# Fitting a minibinder to a bacterial ferredoxin

How can a small helical protein grip a surface where acidic side chains lie among hydrophobic groups and exposed backbone? Charged and polar groups need partners to compensate for the water they lose, while nonpolar patches need a close fit. The site on this bacterial ferredoxin poses both problems to a 93-residue minibinder.

Target sequence: MSEFIKLDIDLDTCLGIKKCGECIRVCPVNIFISNVDYPKIVEANEDECTLCNLCLQGCEVDAITIHKLYEE

Starting binder sequence: NKRRRRMKRKLLRRARRIVQHARRHAKASHSSKEMRQLIIALGEFKKLLQKKFGMSDKEAMEIVKELIRSIINSDLHLYQMNELIRIVKWIPN

Co-folded model of the target and the binder:
């Protein structure tokens, strides 16, 4: 369970890996991995998010949300 | 106490990842105002590490050295320092 950062992917909005997959390619700390046809979040890596925003910039359908748990 | 040690470890790992992957971010713009703010934030972060986690000055300086290098290389953004500070303040005593 992450302590600082929680990521969310709207799988209904996501285009899937065959058409996209940009979040997997751009994340420097490997938060996103291939799970059949869709990306999956590696929870163990969520807290290492650098807030670089590369995944947000790369997701053209805005399926990704970054939650900062320390902002409540 | 275990939770605080876990959160310290995760915070320090995150700081290391920011430094490690800094070159994959857009280069930071360091106006004189932003550079001043970065130096202030770095000092605050160091003091918070010592106060919150009981780090020695030597321990805290080792953590800060990597952040200083990133500032000199224009790889570290002010918002990244501010996020680290917000996390340290948020962690329970």
């Amino acid at each position: 369970m992450s302590e600082f950062i929680k990521l969310d992917i709207d799988l209904d909005t996501c285009l899937g890996i065959k058409k996209c997959g940009e979040c997997i390619r751009v994340c420097p700390v490997n938060i996103f991995i291939s799970n059949v046809d869709y990306p999956k979040i590696v929870e163990a890596n969520e807290d290492e998010c650098t807030l670089c925003n590369l995944c947000l910039q790369g997701c053209e359908v805005d399926a990704i949300t970054i939650h900062k748990l320390y902002e409540e | 106490n275990k939770r605080r040690r876990r959160m310290k470890r995760k915070l320090l790992r995150r700081a290391r990842r920011i430094v490690q992957h800094a070159r994959r971010h857009a280069k930071a713009s360091h106006s004189s105002k932003e550079m001043r703010q970065l130096i202030i934030a770095l000092g605050e972060f160091k003091k918070l590490l010592q106060k919150k986690f009981g780090m020695s000055d030597k321990e805290a300086m080792e953590i800060v050295k990597e952040l200083i290098r990133s500032i000199i290389n224009s790889d570290l953004h002010l918002y990244q320092m501010n996020e680290l500070i917000r996390i340290v303040k948020w962690i329970p005593n």

Every structure here is a model, and every effect on binding comes from a computed interface score rather than an experiment.

In the starting model, binder helix 1 presents arginines and a lysine to the target's E3, D47 and E48, while helix 4 lies against the target's F4, L51 and Y70. Each round edits the binder and is compared with the baseline, the best design so far.

## Round 1: R14Q + R24S

What happens when two arginines in helix 1 become neutral?

Result: Predicted affinity falls sharply, and the pair is discarded. Binder R14 rests against target E48 and hydrogen-bonds to the backbone of C49, while binder R24 bonds to the target's V26 backbone and touches P28. The variant has no reliable pose. Losing charge and reach may be responsible, but the two edits cannot be separated.

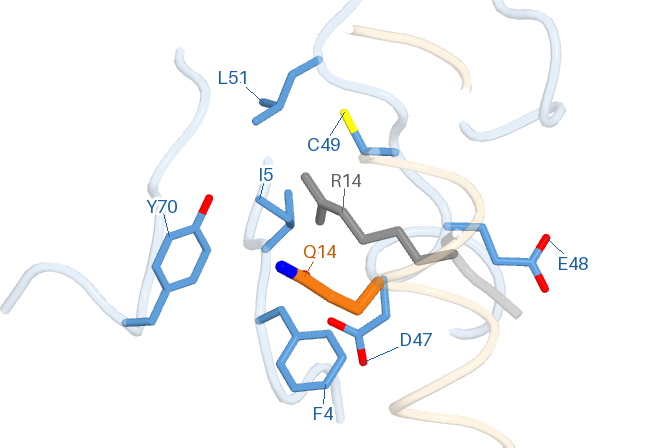
R14Q laid onto the earlier pose near target D47, E48 and C49, with the old side chain in gray, the new one in orange and target residues in blue. Dashes in these pictures mark polar contacts in a single prediction; a bond that most other predictions lack is treated as absent in the text.

## Round 2: W90A

How does the binder fare with alanine in place of this helix 4 tryptophan?

Result: It is far inferior by the score. The tryptophan covers target F4, L69 and Y70, and without it the model cannot place the binder confidently. A methyl group probably leaves too much of that hydrophobic patch uncovered, so W90 stays.

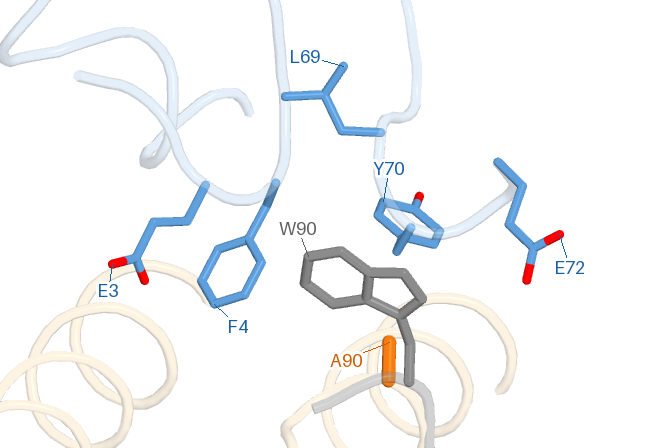
W90A beside target F4, L69 and Y70.

## Round 3: I72R + W90A

What if the same alanine comes with an arginine in helix 3?

Result: This variant is predicted to bind much more weakly and is set aside. Binder I72 has no consistent target contact, W90's packing is again removed, and no dependable pose emerges. Since W90A does comparable damage alone, all we learn about I72R is that it offers no rescue.

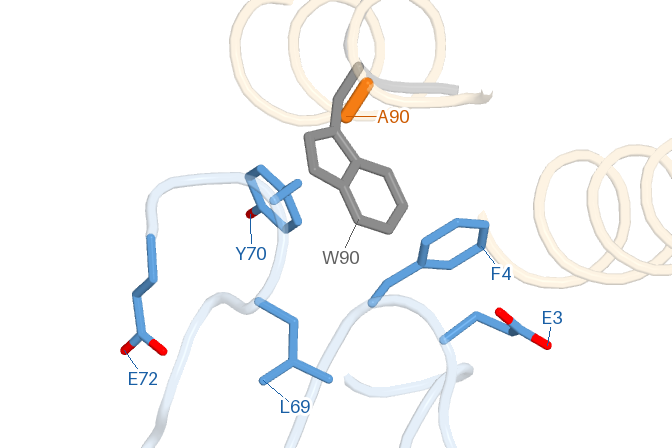
W90A, from the double variant, near target F4, L69 and Y70.

## Round 4: I91E

What does an acid do in the loop after helix 4?

Result: The score is essentially unchanged, and the baseline stands. Binder I91 touches target F4, whereas the glutamate finds no lasting partner. The pose shifts: binder E44 takes over from E83 against target L51 and K68, and binder R3 forms a salt bridge with target E3. These gains may offset the losses.

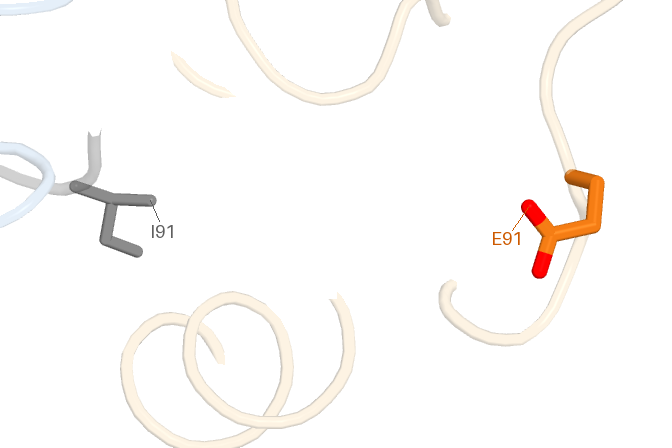
I91E, with the old binder laid onto the new pose and no target residue near enough to draw.

## Round 5: Q80T

How does threonine compare with glutamine at this helix 4 position?

Result: It underperforms badly in silico and is dropped. Binder Q80 only grazes target T50, yet the variant yields no trustworthy pose. The contacts do not explain so large an effect, though a beta-branched residue can be unfavorable in a helix.

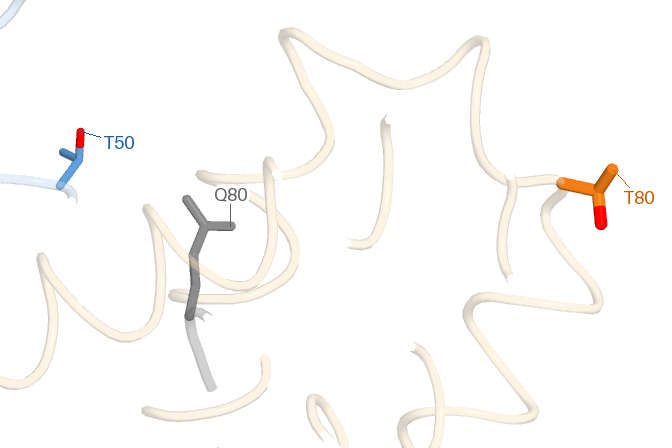
Q80T laid onto the earlier pose beside target T50.

## Round 6: I87Y

What follows when an isoleucine in helix 4 becomes aromatic?

Result: Predicted affinity holds about level, and the edit is not kept. Binder I87 sits against target F4 and Y70, but the tyrosine makes no stable contact. The pose moves, bringing binder E44 to target L51 and binder Q37 to the backbone of target C52. As in round 4, helix 2 enters the interface, suggesting an alternative arrangement of similar merit.

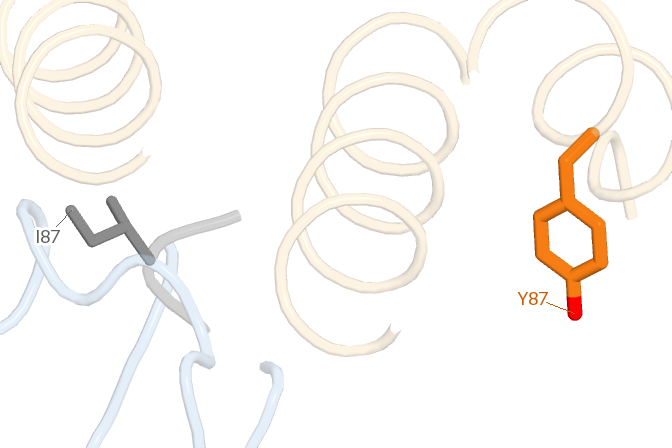
I87Y, with the old binder laid onto the new pose and no target residue within drawing range.

## Round 7: R6I + R17D

What if one helix 1 arginine turns hydrophobic and another acidic?

Result: The pair is predicted to destabilize the complex severely and is rejected. Binder R6 forms a salt bridge with target E3, while R17 forms one with E48 and leans on V29. Neither replacement can make such a bridge, and the pose becomes uncertain. Aspartate may also repel target E48, although neither edit is isolated here.

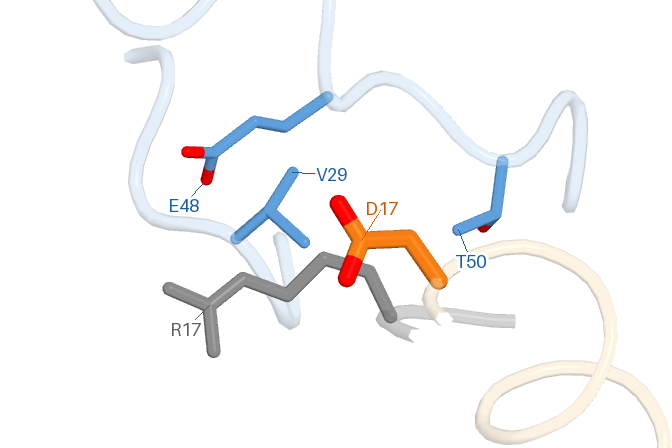
R17D near target V29, E48 and T50.

## Round 8: A41Q

What comes of a longer, polar side chain in helix 2?

Result: The variant is predicted to bind more tightly and becomes the baseline. The alanine has no regular contact, but glutamine hydrogen-bonds to target T50 and lies across T50, L51 and C52. The pose shifts, with binder R3 pairing with target E3 and binder Q37 bonding to the target's L51 backbone, while binder R14 and R17 lose their packing against target E48. The added reach plausibly anchors helix 2 on this target loop.

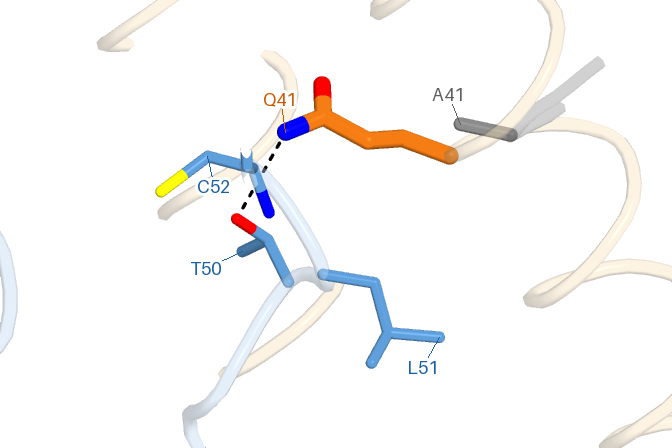
A41Q beside target T50, L51 and C52, with the old binder laid onto the new pose.

## Round 9: M7D + I18N

How does helix 1 respond when two hydrophobic residues become polar?

Result: Predicted affinity drops steeply, so neither edit is retained. Binder M7 contacts target E3 and F4, and binder I18 contacts target T50. With both replaced, no convincing pose remains. Lost nonpolar packing and an acid beside target E3 are both plausible causes, in unknown proportions.

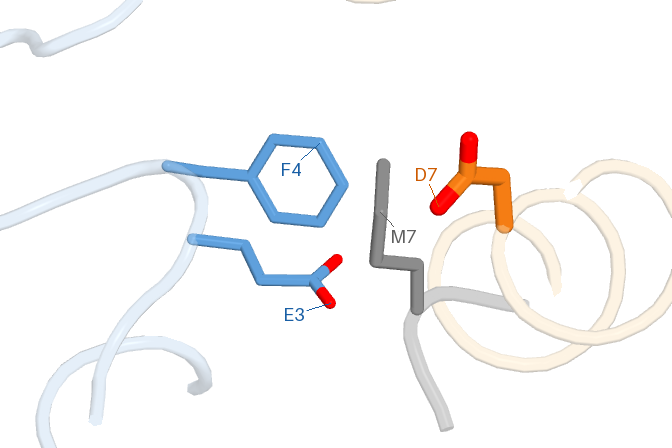
M7D next to target E3 and F4.

## Round 10: H21F

How does phenylalanine compare with histidine in helix 1?

Result: Phenylalanine is superior by the score and is carried forward. In the baseline, binder H21 merely brushes target P28, whereas F21 settles against target C52. A nonpolar ring probably suits the cysteine better than a polar imidazole does. The gain comes even though binder Q37 loses its hold on the target's L51 backbone and C52.

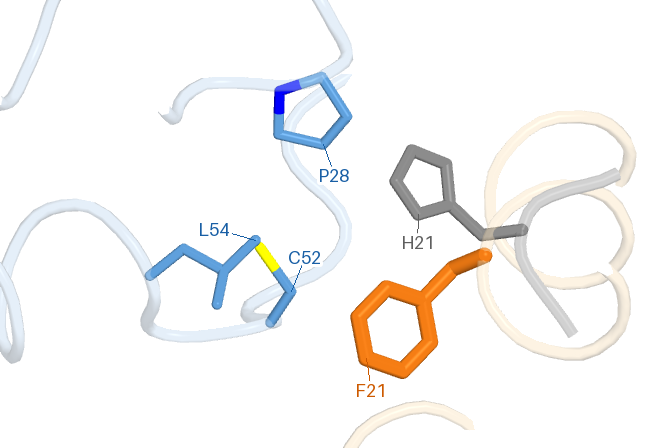
H21F among target P28, C52 and L54.

## Round 11: R14K + Q37M

What do a lysine in helix 1 and a methionine in helix 2 do together?

Result: The pair outperforms the baseline in silico, and both edits are adopted. Binder R14 hydrogen-bonds to target Y70 and the C49 backbone. Lysine keeps the C49 bond, gives up Y70, and adds a bond to the D47 backbone and packing against F4. Binder Q37 only skims the target around L51 to Q57, while methionine rests on target L54. An ammonium group suits backbone carbonyls and methionine suits leucine, but the credit cannot be divided.

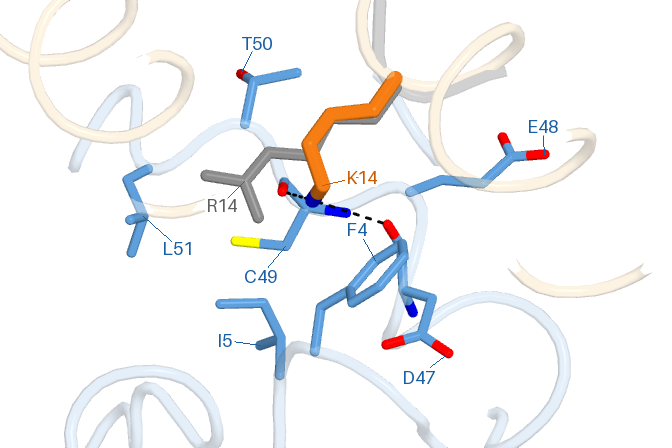
R14K near target F4, D47 and C49.

## Round 12: R17T

What happens with a short, neutral residue at position 17 of helix 1?

Result: Predicted binding is about the same, and arginine remains. Threonine trades the salt bridge with target E48 and the contact with V29 for packing on T50. Elsewhere, binder K33 gains a hydrogen bond to target Q57, and binder K14 leaves target F4. This salt bridge appears dispensable in the current baseline.

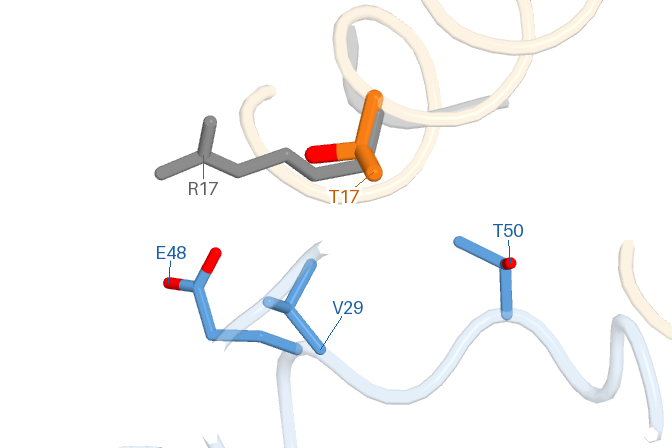
R17T beside target V29, E48 and T50.

## Round 13: Q41K

What does a positive charge do at position 41 of helix 2?

Result: Predicted affinity falls a long way, and glutamine stays. Lysine hydrogen-bonds to the target's T50 backbone but lacks glutamine's packing across T50, L51 and C52. Binder I18, F21 and M37 also lose their respective contacts with target T50, C52 and L54. A charge that is costly to bury may be disrupting this whole cluster.

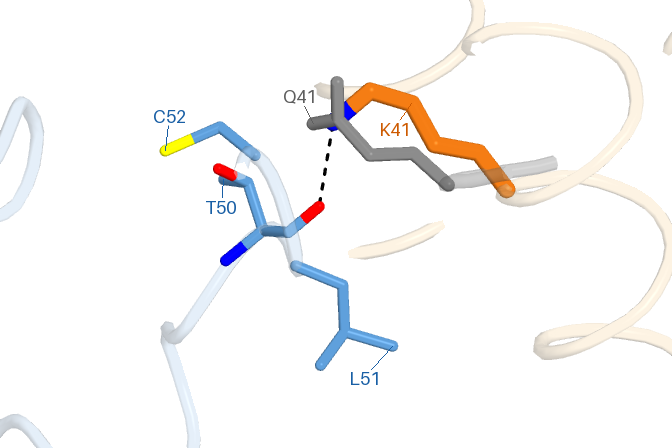
Q41K at target T50, L51 and C52.

## Round 14: Q41I

How does a branched hydrophobic residue fare in the same place?

Result: The score hardly moves, leaving the baseline in place. Isoleucine touches target T50 and C52, without glutamine's hydrogen bond or L51 contact. Binder F21 gains contacts with target P28 and L54, while binder K14 loses F4. Nonpolar packing seems able to compensate for the missing bond.

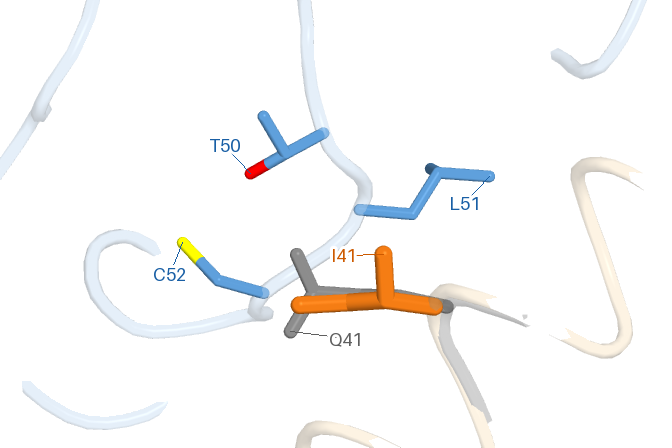
Q41I against target T50, L51 and C52.

## Round 15: K14E

What is the effect of reversing this helix 1 charge?

Result: The edit is predicted to destabilize the complex greatly and is discarded. Binder K14 lies against target F4 and donates hydrogen bonds to the D47 and C49 backbone. The glutamate variant cannot be positioned with confidence. A carboxylate cannot donate those bonds and would probably be repelled by target D47 and E48. A need for positive charge here would also fit round 1.

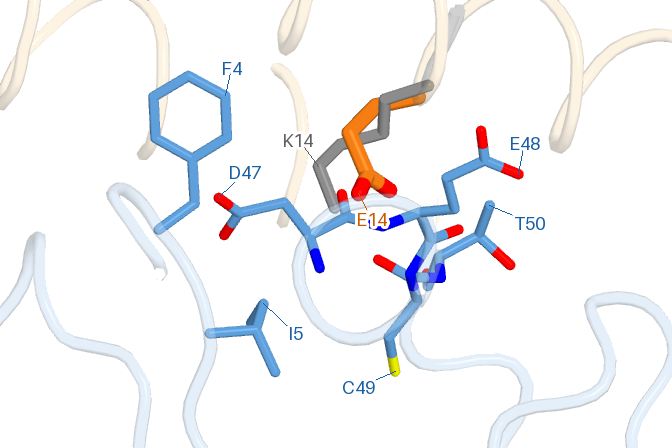
K14E laid onto the earlier pose near target F4, D47, E48 and C49.

## Round 16: Q41M

What about a flexible, nonpolar side chain at position 41?

Result: Methionine ties with glutamine in silico and is not adopted. It covers the same target residues, T50, L51 and C52, without the hydrogen bond, and binder F21 again picks up target P28 and L54. The variants at this position together suggest a preference for an uncharged side chain larger than alanine.

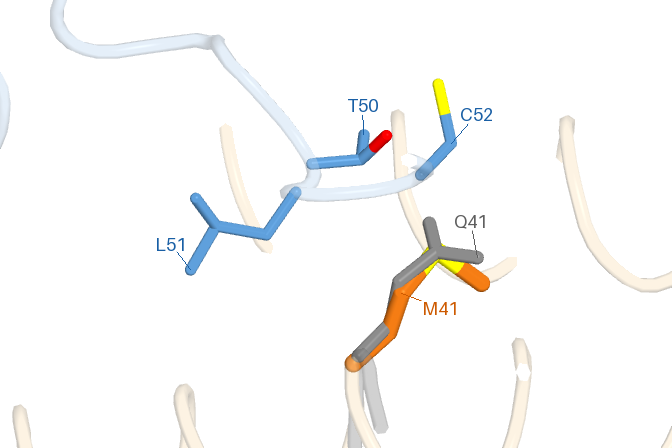
Q41M alongside target T50, L51 and C52.

## Round 17: F21H

What happens if histidine returns to position 21?

Result: The variant is predicted to bind more weakly, so phenylalanine is kept. Histidine makes only glancing contact with target P28 and C52, where phenylalanine sits against C52. Binder K14 also loses target F4, and binder Q41 loses target L51. This agrees with round 10 and supports a preference for the nonpolar ring.

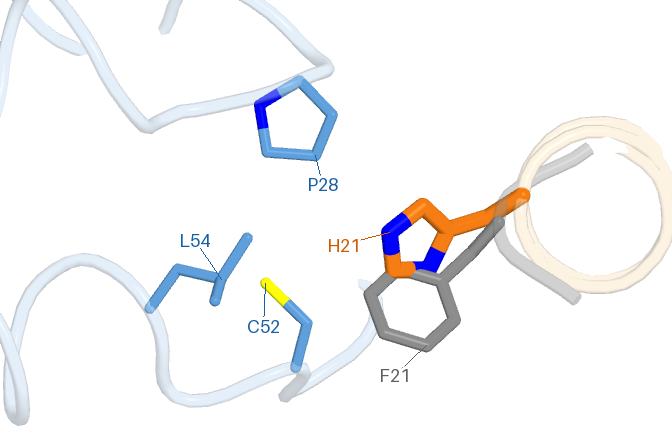
F21H near target P28, C52 and L54.

## Round 18: K51R + Q80H

What do an arginine in helix 2 and a histidine in helix 4 contribute?

Result: The pair is roughly even with the baseline by the score, and neither edit is kept. Binder R51 preserves the lysine's packing on target Y70 and adds a hydrogen bond to its backbone. Binder position 80 has no persistent contact with either side chain. The extra bond brings no evident benefit in this combination.

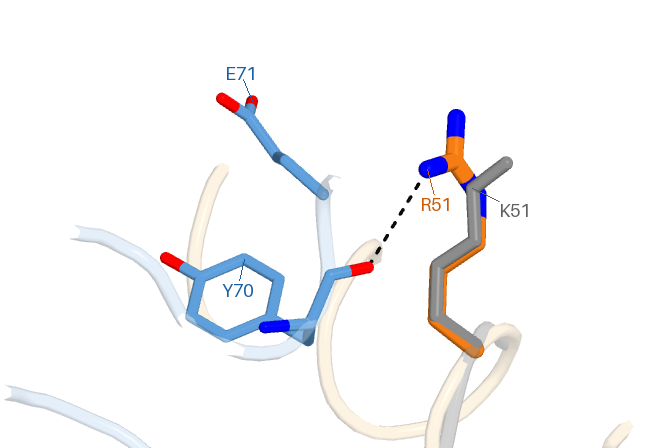
K51R beside target Y70 and E71.

## Round 19: R24E

How does a charge reversal fare near the end of helix 1?

Result: Predicted affinity is little changed, and the baseline is retained. Binder R24 now barely reaches target P28, and glutamate has no steady partner. Position 24 seems too peripheral in this pose for its charge to matter much, unlike position 14.

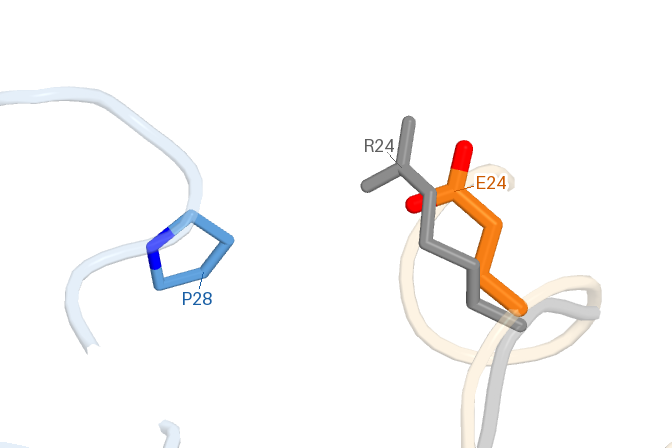
R24E near target P28.

## The resulting design

The best design overall is the one from round 11, carrying R14K + H21F + Q37M + A41Q. It is predicted to bind far more tightly than the starting binder, with a confidently modelled interface.

Final binder sequence: NKRRRRMKRKLLRKARRIVQFARRHAKASHSSKEMRMLIIQLGEFKKLLQKKFGMSDKEAMEIVKELIRSIINSDLHLYQMNELIRIVKWIPN

Helix 1 still faces the target's acids, but helix 2 now occupies the surface first covered by helix 4. Binder L48, K52 and F53 contact target F4, and binder K47, L48, K51 and K52 contact target Y70. Binder E44 and K47 form salt bridges with target K68 and E71, respectively, though each also lies near a like charge. The early lessons about helix 4 therefore belong to the starting pose.

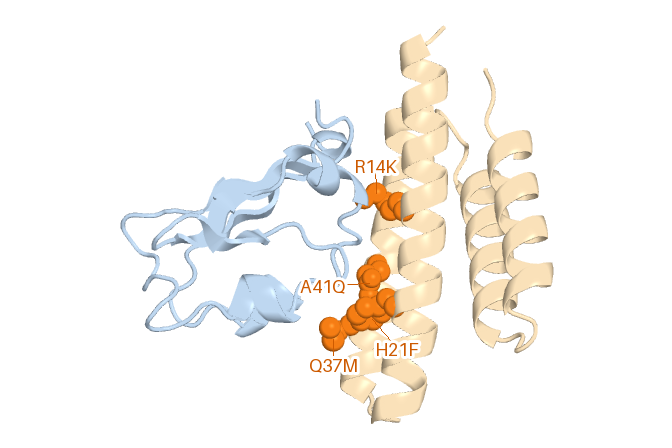
The whole final complex, with the target in pale blue, the binder in pale orange and side chains that differ from the start as orange spheres.

## What this target wants from a binder

The predictions favor a basic helix along the acidic patch, with binder R3 and R6 facing target E3, K10 facing D47, and R13 and R17 facing E48, although position 17 also accepts threonine. At binder position 14, they favor a positively charged hydrogen-bond donor directed at the target's D47 and C49 backbone.

Around target T50 to L54, they favor close, uncharged packing: phenylalanine at binder position 21 and glutamine, isoleucine or methionine at 41, supported by I18 and M37. Target F4 and Y70 call for nonpolar cover, supplied here by binder M7, L48, F53 and the hydrocarbon parts of lysines.

The predictions argue against an acid at binder position 14, lysine at 41, histidine at 21, and making positions 7 and 18 polar together.